Tuning a minibinder against a VapC family toxin

The starting design is a 69-residue minibinder that lays its first strand alongside a strand of the target and rests a long helix on the neighbouring surface. The target is a VapC family toxin from a type II toxin-antitoxin system of an Actinomycetes bacterium.

Target sequence: MVRQTLPAAREAGSATPRPAFLGLHQRGSRLTLYLDASALVKAFLSEPGSDTVLGLLEEAEPRCTSRLSFVECHASFARGQRDERVTSKEVATLIRDFARRWSDLIVVELDGRVGERAGELAHRYWLRASDAIHLASALQLAGDTPPSLRFACWDRRLWEVAGVVGFTRVPEALA

Starting design: VIVLSAGAPDGSYRLVLEPLDGSNDNFELRLVPAPGADADDAAAEARARRLFEQLLRFFERRRRRRRRR

Predicted structure:
Amino acid sequence: MVRQTLPAAREAGSATPRPAFLGLHQRGSRLTLYLDASALVKAFLSEPGSDTVLGLLEEAEPRCTSRLSFVECHASFARGQRDERVTSKEVATLIRDFARRWSDLIVVELDGRVGERAGELAHRYWLRASDAIHLASALQLAGDTPPSLRFACWDRRLWEVAGVVGFTRVPEALA
Amino acid sequence: VIVLSAGAPDGSYRLVLEPLDGSNDNFELRLVPAPGADADDAAAEARARRLFEQLLRFFERRRRRRRRR
């Protein structure tokens, strides 16, 4: 029972009873979520969109991402430390929290099939490598039914192309 | 064959979606410990089994959506 998904990380442990399903609205209608690194990092670094991502992570089942996100999020933590957004002690806490949360995600591996599709998407939509990998990973899960999962990202180009290929996006509009 | 990982940062558990008859509509999803997985890590296994069930429900919903076309 993840007691402290939310606040547990902030309130220094807590226990019991059950994951706090804020708004236990519809148990049988949870939606599948794919997050790229720009979305996933918001669960760990406080930035615009963090509340939205934390809410999505509580509601969605399953929660999916790419193996690439592991590296991208760590790179973001390192940049946050370099840029003095976080201290060395805070980075150590982020790394522990990230490892714990990562173990609750479904991870799409970067195999040859994903890589080949990512290459095709990069050509078709002028995507940089990371964006193409995320899009290919989400399409591997969705198959020919992109509306079967929601695509969360805050990078404009990837967000735009996700819409073109038919994903329901979070956020619904970028500022 | 689609290979996903669950339950640990290093991919100690794999979720393998395997076509049964060459069609995209018939799959078997298996939960497989990776080589070198810690057999004594019951918490990691329990997490992987929960994620397996979530993923199975997702693929069943996706399968039904495709049939409606």

In the binder's first strand, Ser5 pairs backbone to backbone with target Val107, while Leu4 nestles against target Ile106, Val107, Val108 and Leu141. From the helix, Leu51 and Leu55 also cover target Ile106, and Phe58 lies among target Thr32, Pro62, Leu141 and Ser148. Binder Arg57 and Arg66 form salt bridges with target Glu61 and Asp144, respectively.

All structures here are modelled, and the effects on binding are predicted from them rather than measured. Each step makes substitutions in the best binder so far, called the reference, and is compared with it.

Step 1. Q: How do Ile2 to Ser and Arg69 to Trp alter the interaction with the target? A: The predicted interaction is greatly diminished. In the reference, Ile2 leans on target Gln140, while Arg69, at the binder's tip, has no lasting partner. The variant cannot be placed reliably, so its contacts are unknown. Serine offers less packing surface and suits strands less well than isoleucine, but the tryptophan could also be responsible. Neither is kept.

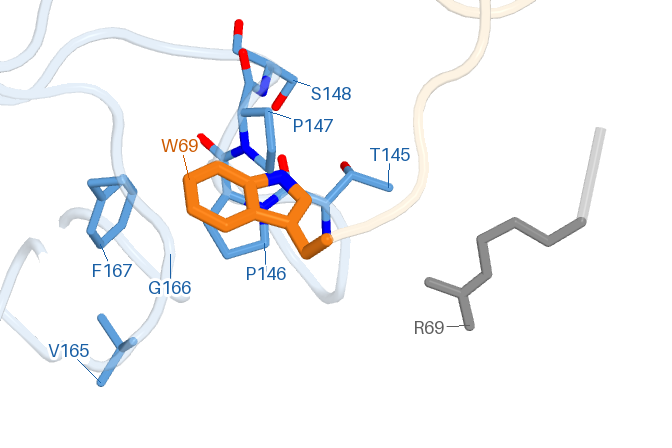
Arg69 to Trp near target Thr145, Pro147 and Phe167, with the variant laid onto the earlier pose, the old side chain gray, the new one orange and target residues blue. Here and below, any dashes link polar atoms that lie close in one sampled model; the discussion ignores those that don't recur across predictions.

Step 2. Q: With Ser5 to Lys and Ala8 to Asn, would you expect a stronger or weaker binder? A: Weaker, by prediction. Ser5 hydrogen bonds to target Glu109. Lysine keeps the strand pairing but merely rests against Glu109, and brings its positive charge close to target Arg67, probably at a cost. In the following loop, Asn8 presses on target Ser103, which alanine only brushes, while binder Arg47 loses its hydrogen bond to that serine. The reference stands.

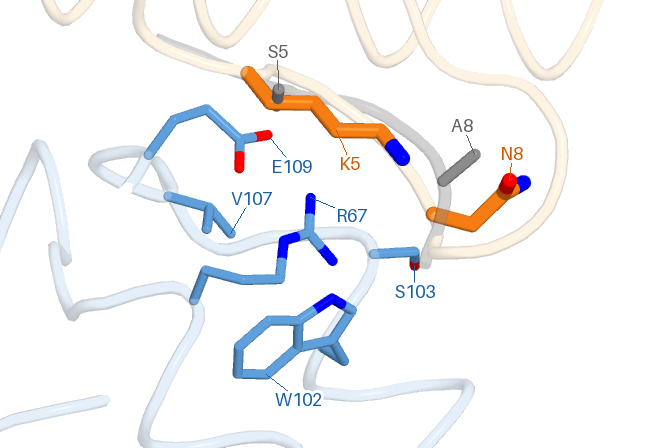
Ser5 to Lys and Ala8 to Asn, with target Arg67, Ser103, Val107 and Glu109.

Step 3. Q: Do Leu20 to Tyr and Leu51 to Gln weaken the interaction? A: Yes, they are predicted to weaken it. Loop position 20 has no stable target contact either way. Leu51 lies against target Asp104 and Ile106; glutamine still meets Ile106 and hydrogen bonds to the target backbone from Ser103 to Leu105. Farther along the helix, however, contacts with target Pro62, Thr32 and Asp144 are lost. New hydrogen bonds need not repay the cost of taking a polar group out of water. Both substitutions are dropped.

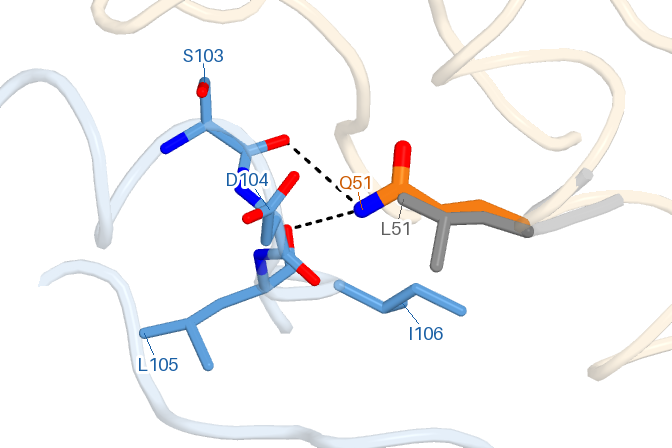
Leu51 to Gln beside target Ser103 through Ile106, with the old binder laid onto the new pose.

Step 4. Q: What do Ala8 to Val and Leu55 to Asn do to the interaction? A: They sharply reduce its computed strength. In the reference, Ala8 grazes target Trp102 and Ser103, and Leu55 covers target Ile106. No dependable arrangement emerges for the variant. A polar amide plausibly suits that hydrophobic patch poorly, although a branched valine in the loop may contribute. The reference is unchanged.

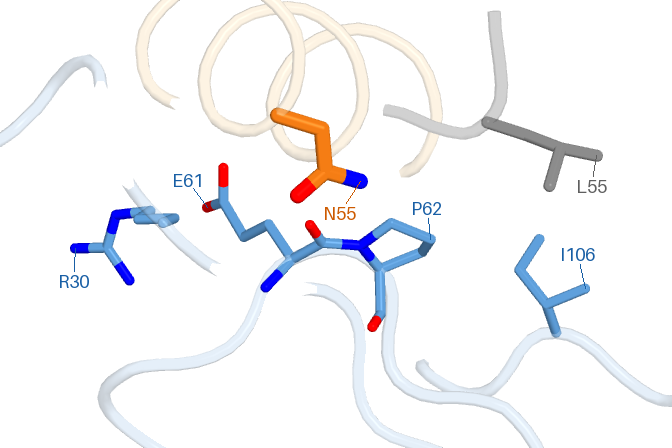
Leu55 to Asn near target Pro62 and Ile106, with the variant laid onto the earlier pose.

Step 5. Q: Would Ser5 to Asp and Arg62 to Ile give a stronger or weaker binder? A: The prediction is weaker. Asp5 keeps the strand pairing and forms a salt bridge with target Arg67, but trades the hydrogen bond to target Glu109 for a meeting of like charges. With step 2, this suggests that either charge finds an unfriendly neighbour here. On the helix, Arg62 bonds to the backbone of target Leu141 and touches Ala142; isoleucine's side chain cannot make that bond and meets target Thr145 instead. Neither is retained.

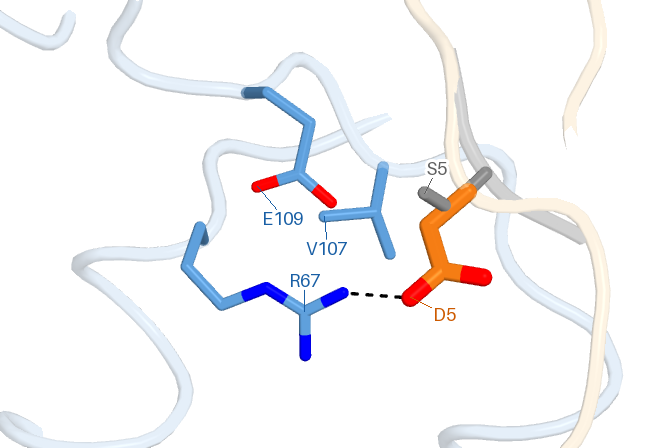
Ser5 to Asp with target Arg67, Val107 and Glu109, the old binder laid onto the new pose.

Step 6. Q: Is the interaction weakened by Leu51 to Val and Gln54 to His? A: Yes, severely, according to the prediction. Both helix positions face the target, Leu51 at its Asp104 and Ile106, and Gln54 at its Glu61 and Pro62. The variant's placement is too uncertain to read. Valine's shorter reach and poorer fit to helices may matter, but its effect cannot be separated from the histidine's. Both are discarded.

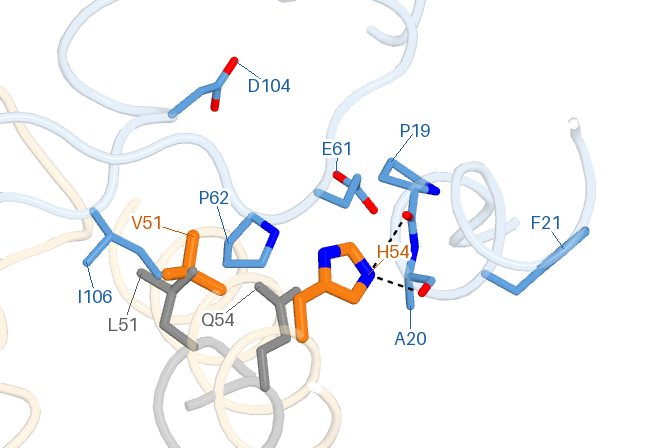
Leu51 to Val and Gln54 to His, with target Glu61, Pro62, Asp104 and Ile106.

Step 7. Q: How do Ala8 to Gly and Leu15 to Phe change the interaction? A: The predicted interaction is enhanced. From the second strand, Leu15 hardly reaches target Ile106, whereas the larger phenylalanine settles against it. Gly8, like alanine, only skims target Trp102 and Ser103, but the binder shifts and its Gly7 gains a backbone hydrogen bond with target Leu105. Binder Pro9 lets go of target Arg67 and Trp102, and Leu4 of target Val107. Fuller hydrophobic cover and a more pliable loop may both help. The pair is carried forward in the new reference.

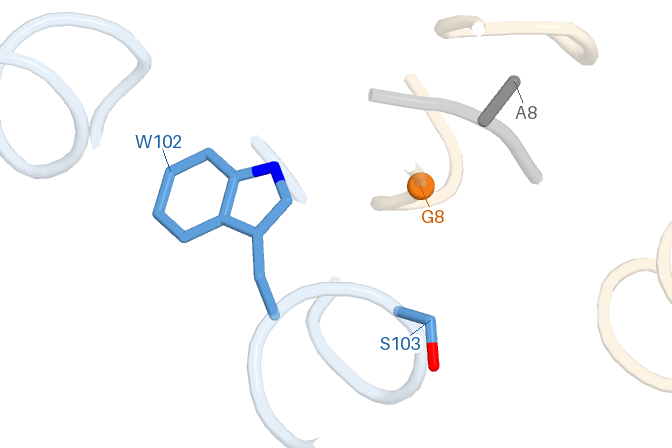
Ala8 to Gly beside target Trp102 and Ser103.

Step 8. Q: After Leu51 to Trp and Arg65 to Asn, is the binder stronger or weaker? A: Much weaker, as modelled. Tryptophan meets target Asp104 and Ile106 as leucine does, but the binder moves and its Phe15 leaves Ile106, perhaps displaced by the bulky ring. Asn65 scarcely reaches target Thr145 and Ser148, where the longer arginine rests. New contacts from the first strand to target Gln140 and Glu109 apparently do not compensate. The reference stays.

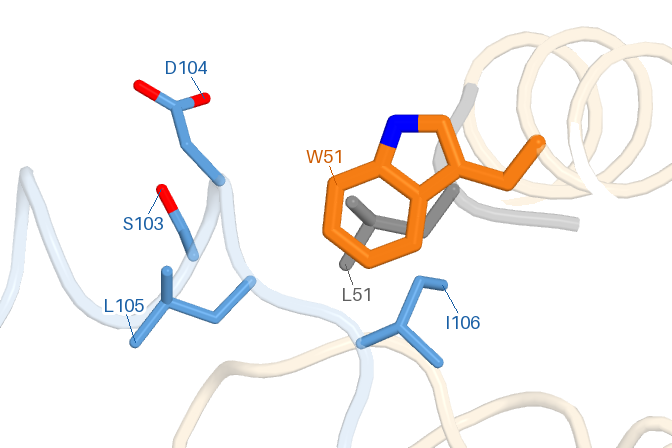
Leu51 to Trp with target Ser103, Asp104, Leu105 and Ile106.

Step 9. Q: Do Ser5 to Tyr and Gln54 to Arg loosen the interaction? A: Yes, the predicted loss is large. Tyr5 lies against target Glu109 but loses both the hydrogen bond to it and the pairing with target Val107. The binder shifts, and its Leu4 leaves target Ile106. Arg54 gains a salt bridge with target Glu61, yet gives up Pro62 and approaches the target's positive Arg63. Disrupted pairing and repulsion are both plausible causes. Neither substitution is kept.

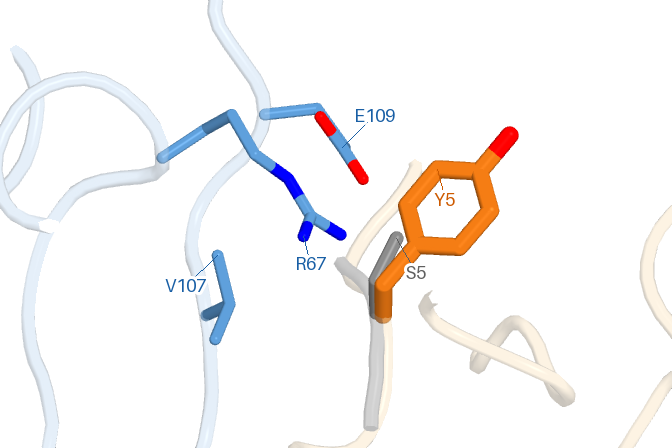
Ser5 to Tyr with target Arg67, Val107 and Glu109.

Step 10. Q: What effect do Gly7 to Tyr and Arg67 to Met have on the interaction? A: The computed interaction is diminished. Tyr7 loses glycine's backbone bond to target Leu105 and only brushes target Ser103. The binder's position 67, late in the helix, holds no steady contact before or after. The loop is therefore the likelier cause, perhaps needing a backbone shape that glycine adopts easily. Both are set aside.

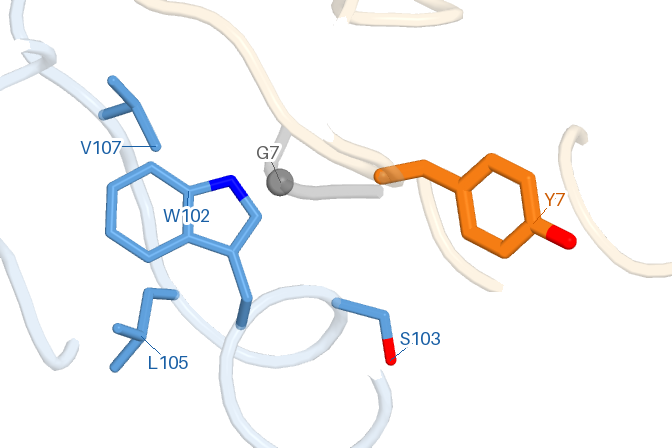
Gly7 to Tyr with target Trp102, Ser103, Leu105 and Val107.

Step 11. Q: Would you call the binder with Leu31 to Tyr and Gly36 to Asp stronger or weaker? A: It is predicted to be weaker. Neither original residue engages the target consistently. Tyr31, in the third strand, just grazes target Val2, and Asp36, in a loop, finds no partner. The contacts do not explain this result, and the reference stands.

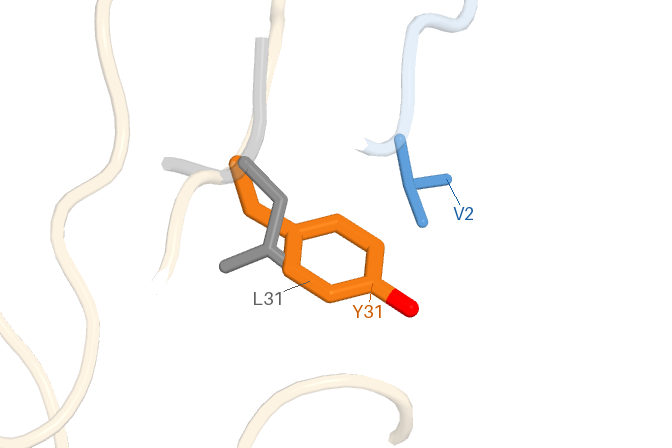
Leu31 to Tyr near target Val2.

Step 12. Q: Do Arg61 to Lys and Arg63 to Ile weaken the interaction? A: No, predicted binding is essentially unaffected. Binder Arg61 hydrogen bonds to target Thr32 and the backbone of target Glu61. In a shifted pose, lysine loses both bonds and lightly touches target Ser29 and Arg30. Binder position 63 has no regular partner either way. Those bonds appear dispensable, but with nothing gained the reference stays.

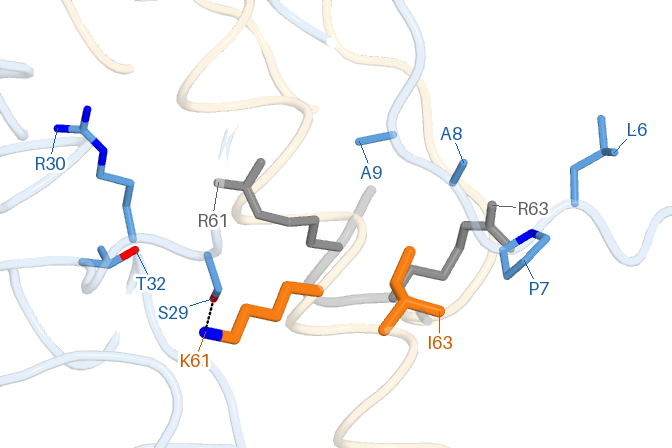
Arg61 to Lys and Arg63 to Ile, with target Leu6, Ser29, Arg30 and Thr32.

Step 13. Q: How do Leu51 to Thr and Arg61 to Lys alter the interaction? A: It is greatly diminished in the prediction. Thr51 still touches target Ile106 but loses Asp104, and Lys61 only skims target Arg30. The binder moves, gaining contacts with target Glu109 and Arg67 while its Gly7 and Phe15 lose their partners. Since step 12 tolerates the same lysine, suspicion falls on the small, polar threonine, although it is not tested alone. Both are dropped.

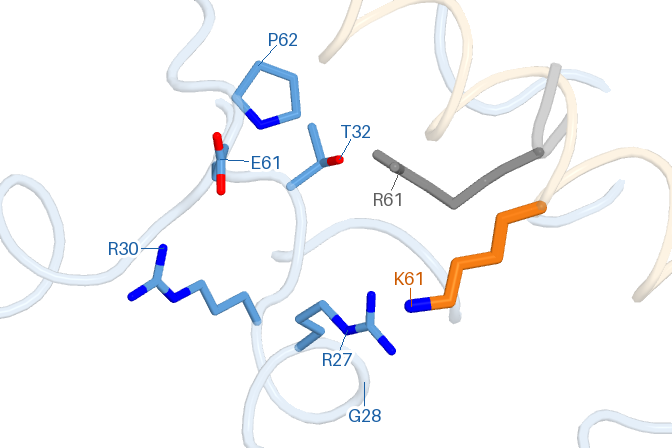
Arg61 to Lys with target Arg30, Thr32, Glu61 and Pro62.

Step 14. Q: Do Leu17 to Tyr and Glu45 to Leu make a stronger or weaker binder? A: Stronger, as computed. Neither position 17, in the second strand, nor position 45, in the helix, holds a steady target contact before or after. The pose shifts, however, and binder Phe52 comes to rest on target Leu6. The effect is presumably indirect, and the contacts do not show which substitution causes it. Both join the reference.

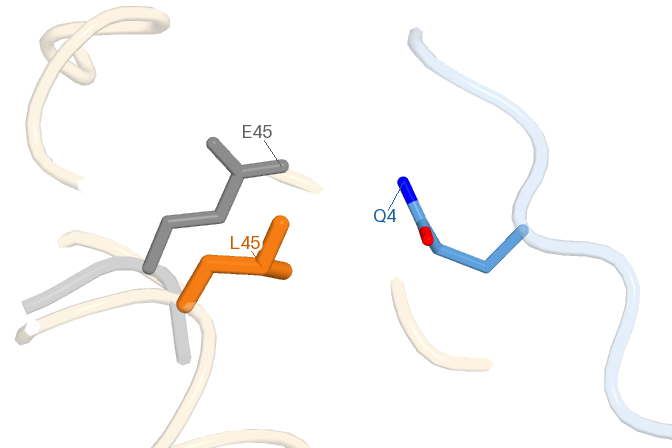
Glu45 to Leu with target Gln4.

Step 15. Q: Is binding weakened by Ile2 to Leu and Glu53 to Arg? A: No, it is predicted to stay about the same. Leu2 keeps the contact with target Gln140 and adds Leu141, while helix position 53 remains without a stable partner. Binder Phe52 loses target Leu6, so gain and loss may cancel. The reference is retained.

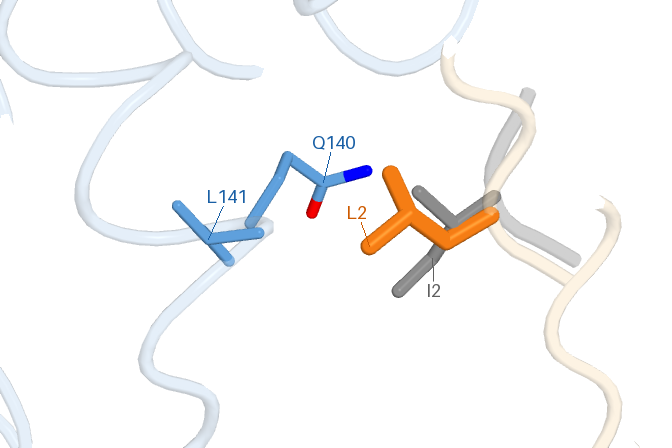
Ile2 to Leu with target Gln140 and Leu141.

Step 16. Q: What do Leu29 to Phe and Arg68 to Lys do to the interaction? A: They reduce its modelled strength. Leu29, in the third strand, has no lasting target contact, and phenylalanine only brushes target Arg3. Binder position 68, near the helix end, stays unengaged. These contacts offer no clear reason for the decline, and neither substitution is adopted.

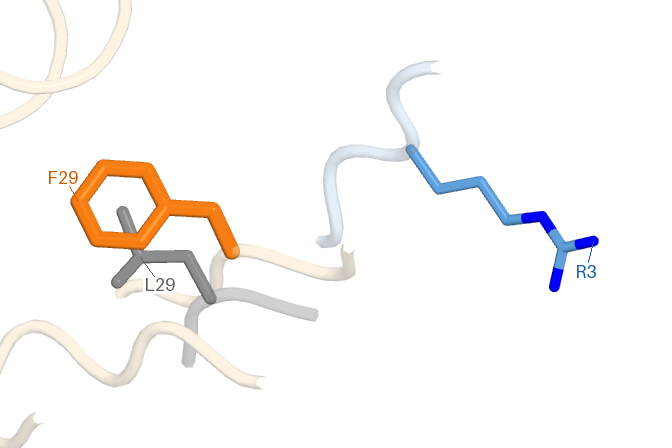
Leu29 to Phe near target Arg3.

The best design overall comes from step 14 and carries Ala8 to Gly, Leu15 to Phe, Leu17 to Tyr and Glu45 to Leu. It is predicted to bind far better than the start, and its interface is modelled with confidence.

Final design: VIVLSAGGPDGSYRFVYEPLDGSNDNFELRLVPAPGADADDAAALARARRLFEQLLRFFERRRRRRRRR

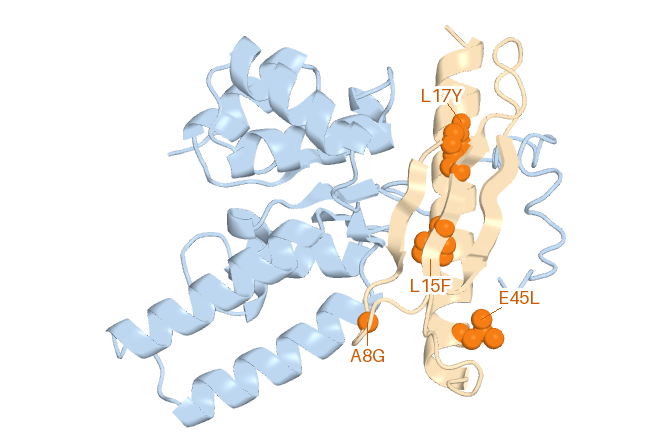
The final complex, with the target pale blue, the binder pale orange and side chains that differ from the start as orange spheres.

Against this target, the predictions favor hydrophobic cover around its Ile106 and Leu141, supplied by binder Leu4, Phe15, Leu51, Leu55 and Phe58. Leucine appears to fit position 51 best, since every variant with a smaller, bulkier or more polar residue there fares worse, though always alongside another substitution. They also favor backbone pairing with target Val107 and Leu105, supported by a small, neutral hydrogen-bonding residue at binder position 5 and glycine at 7.

At the edges, the favored design has an aliphatic residue at position 2, glutamine at 54, and arginines at 50, 57 and 66 facing target Asp104, Glu61 and Asp144, with Arg62 bonding to the target backbone. Gly8 with Phe15, and Tyr17 with Leu45, are supported only as pairs. The predictions argue against charge or bulk at binder position 5, a large side chain at 7, and polar replacements for the leucines over target Ile106, even when a change offers a new hydrogen bond or salt bridge.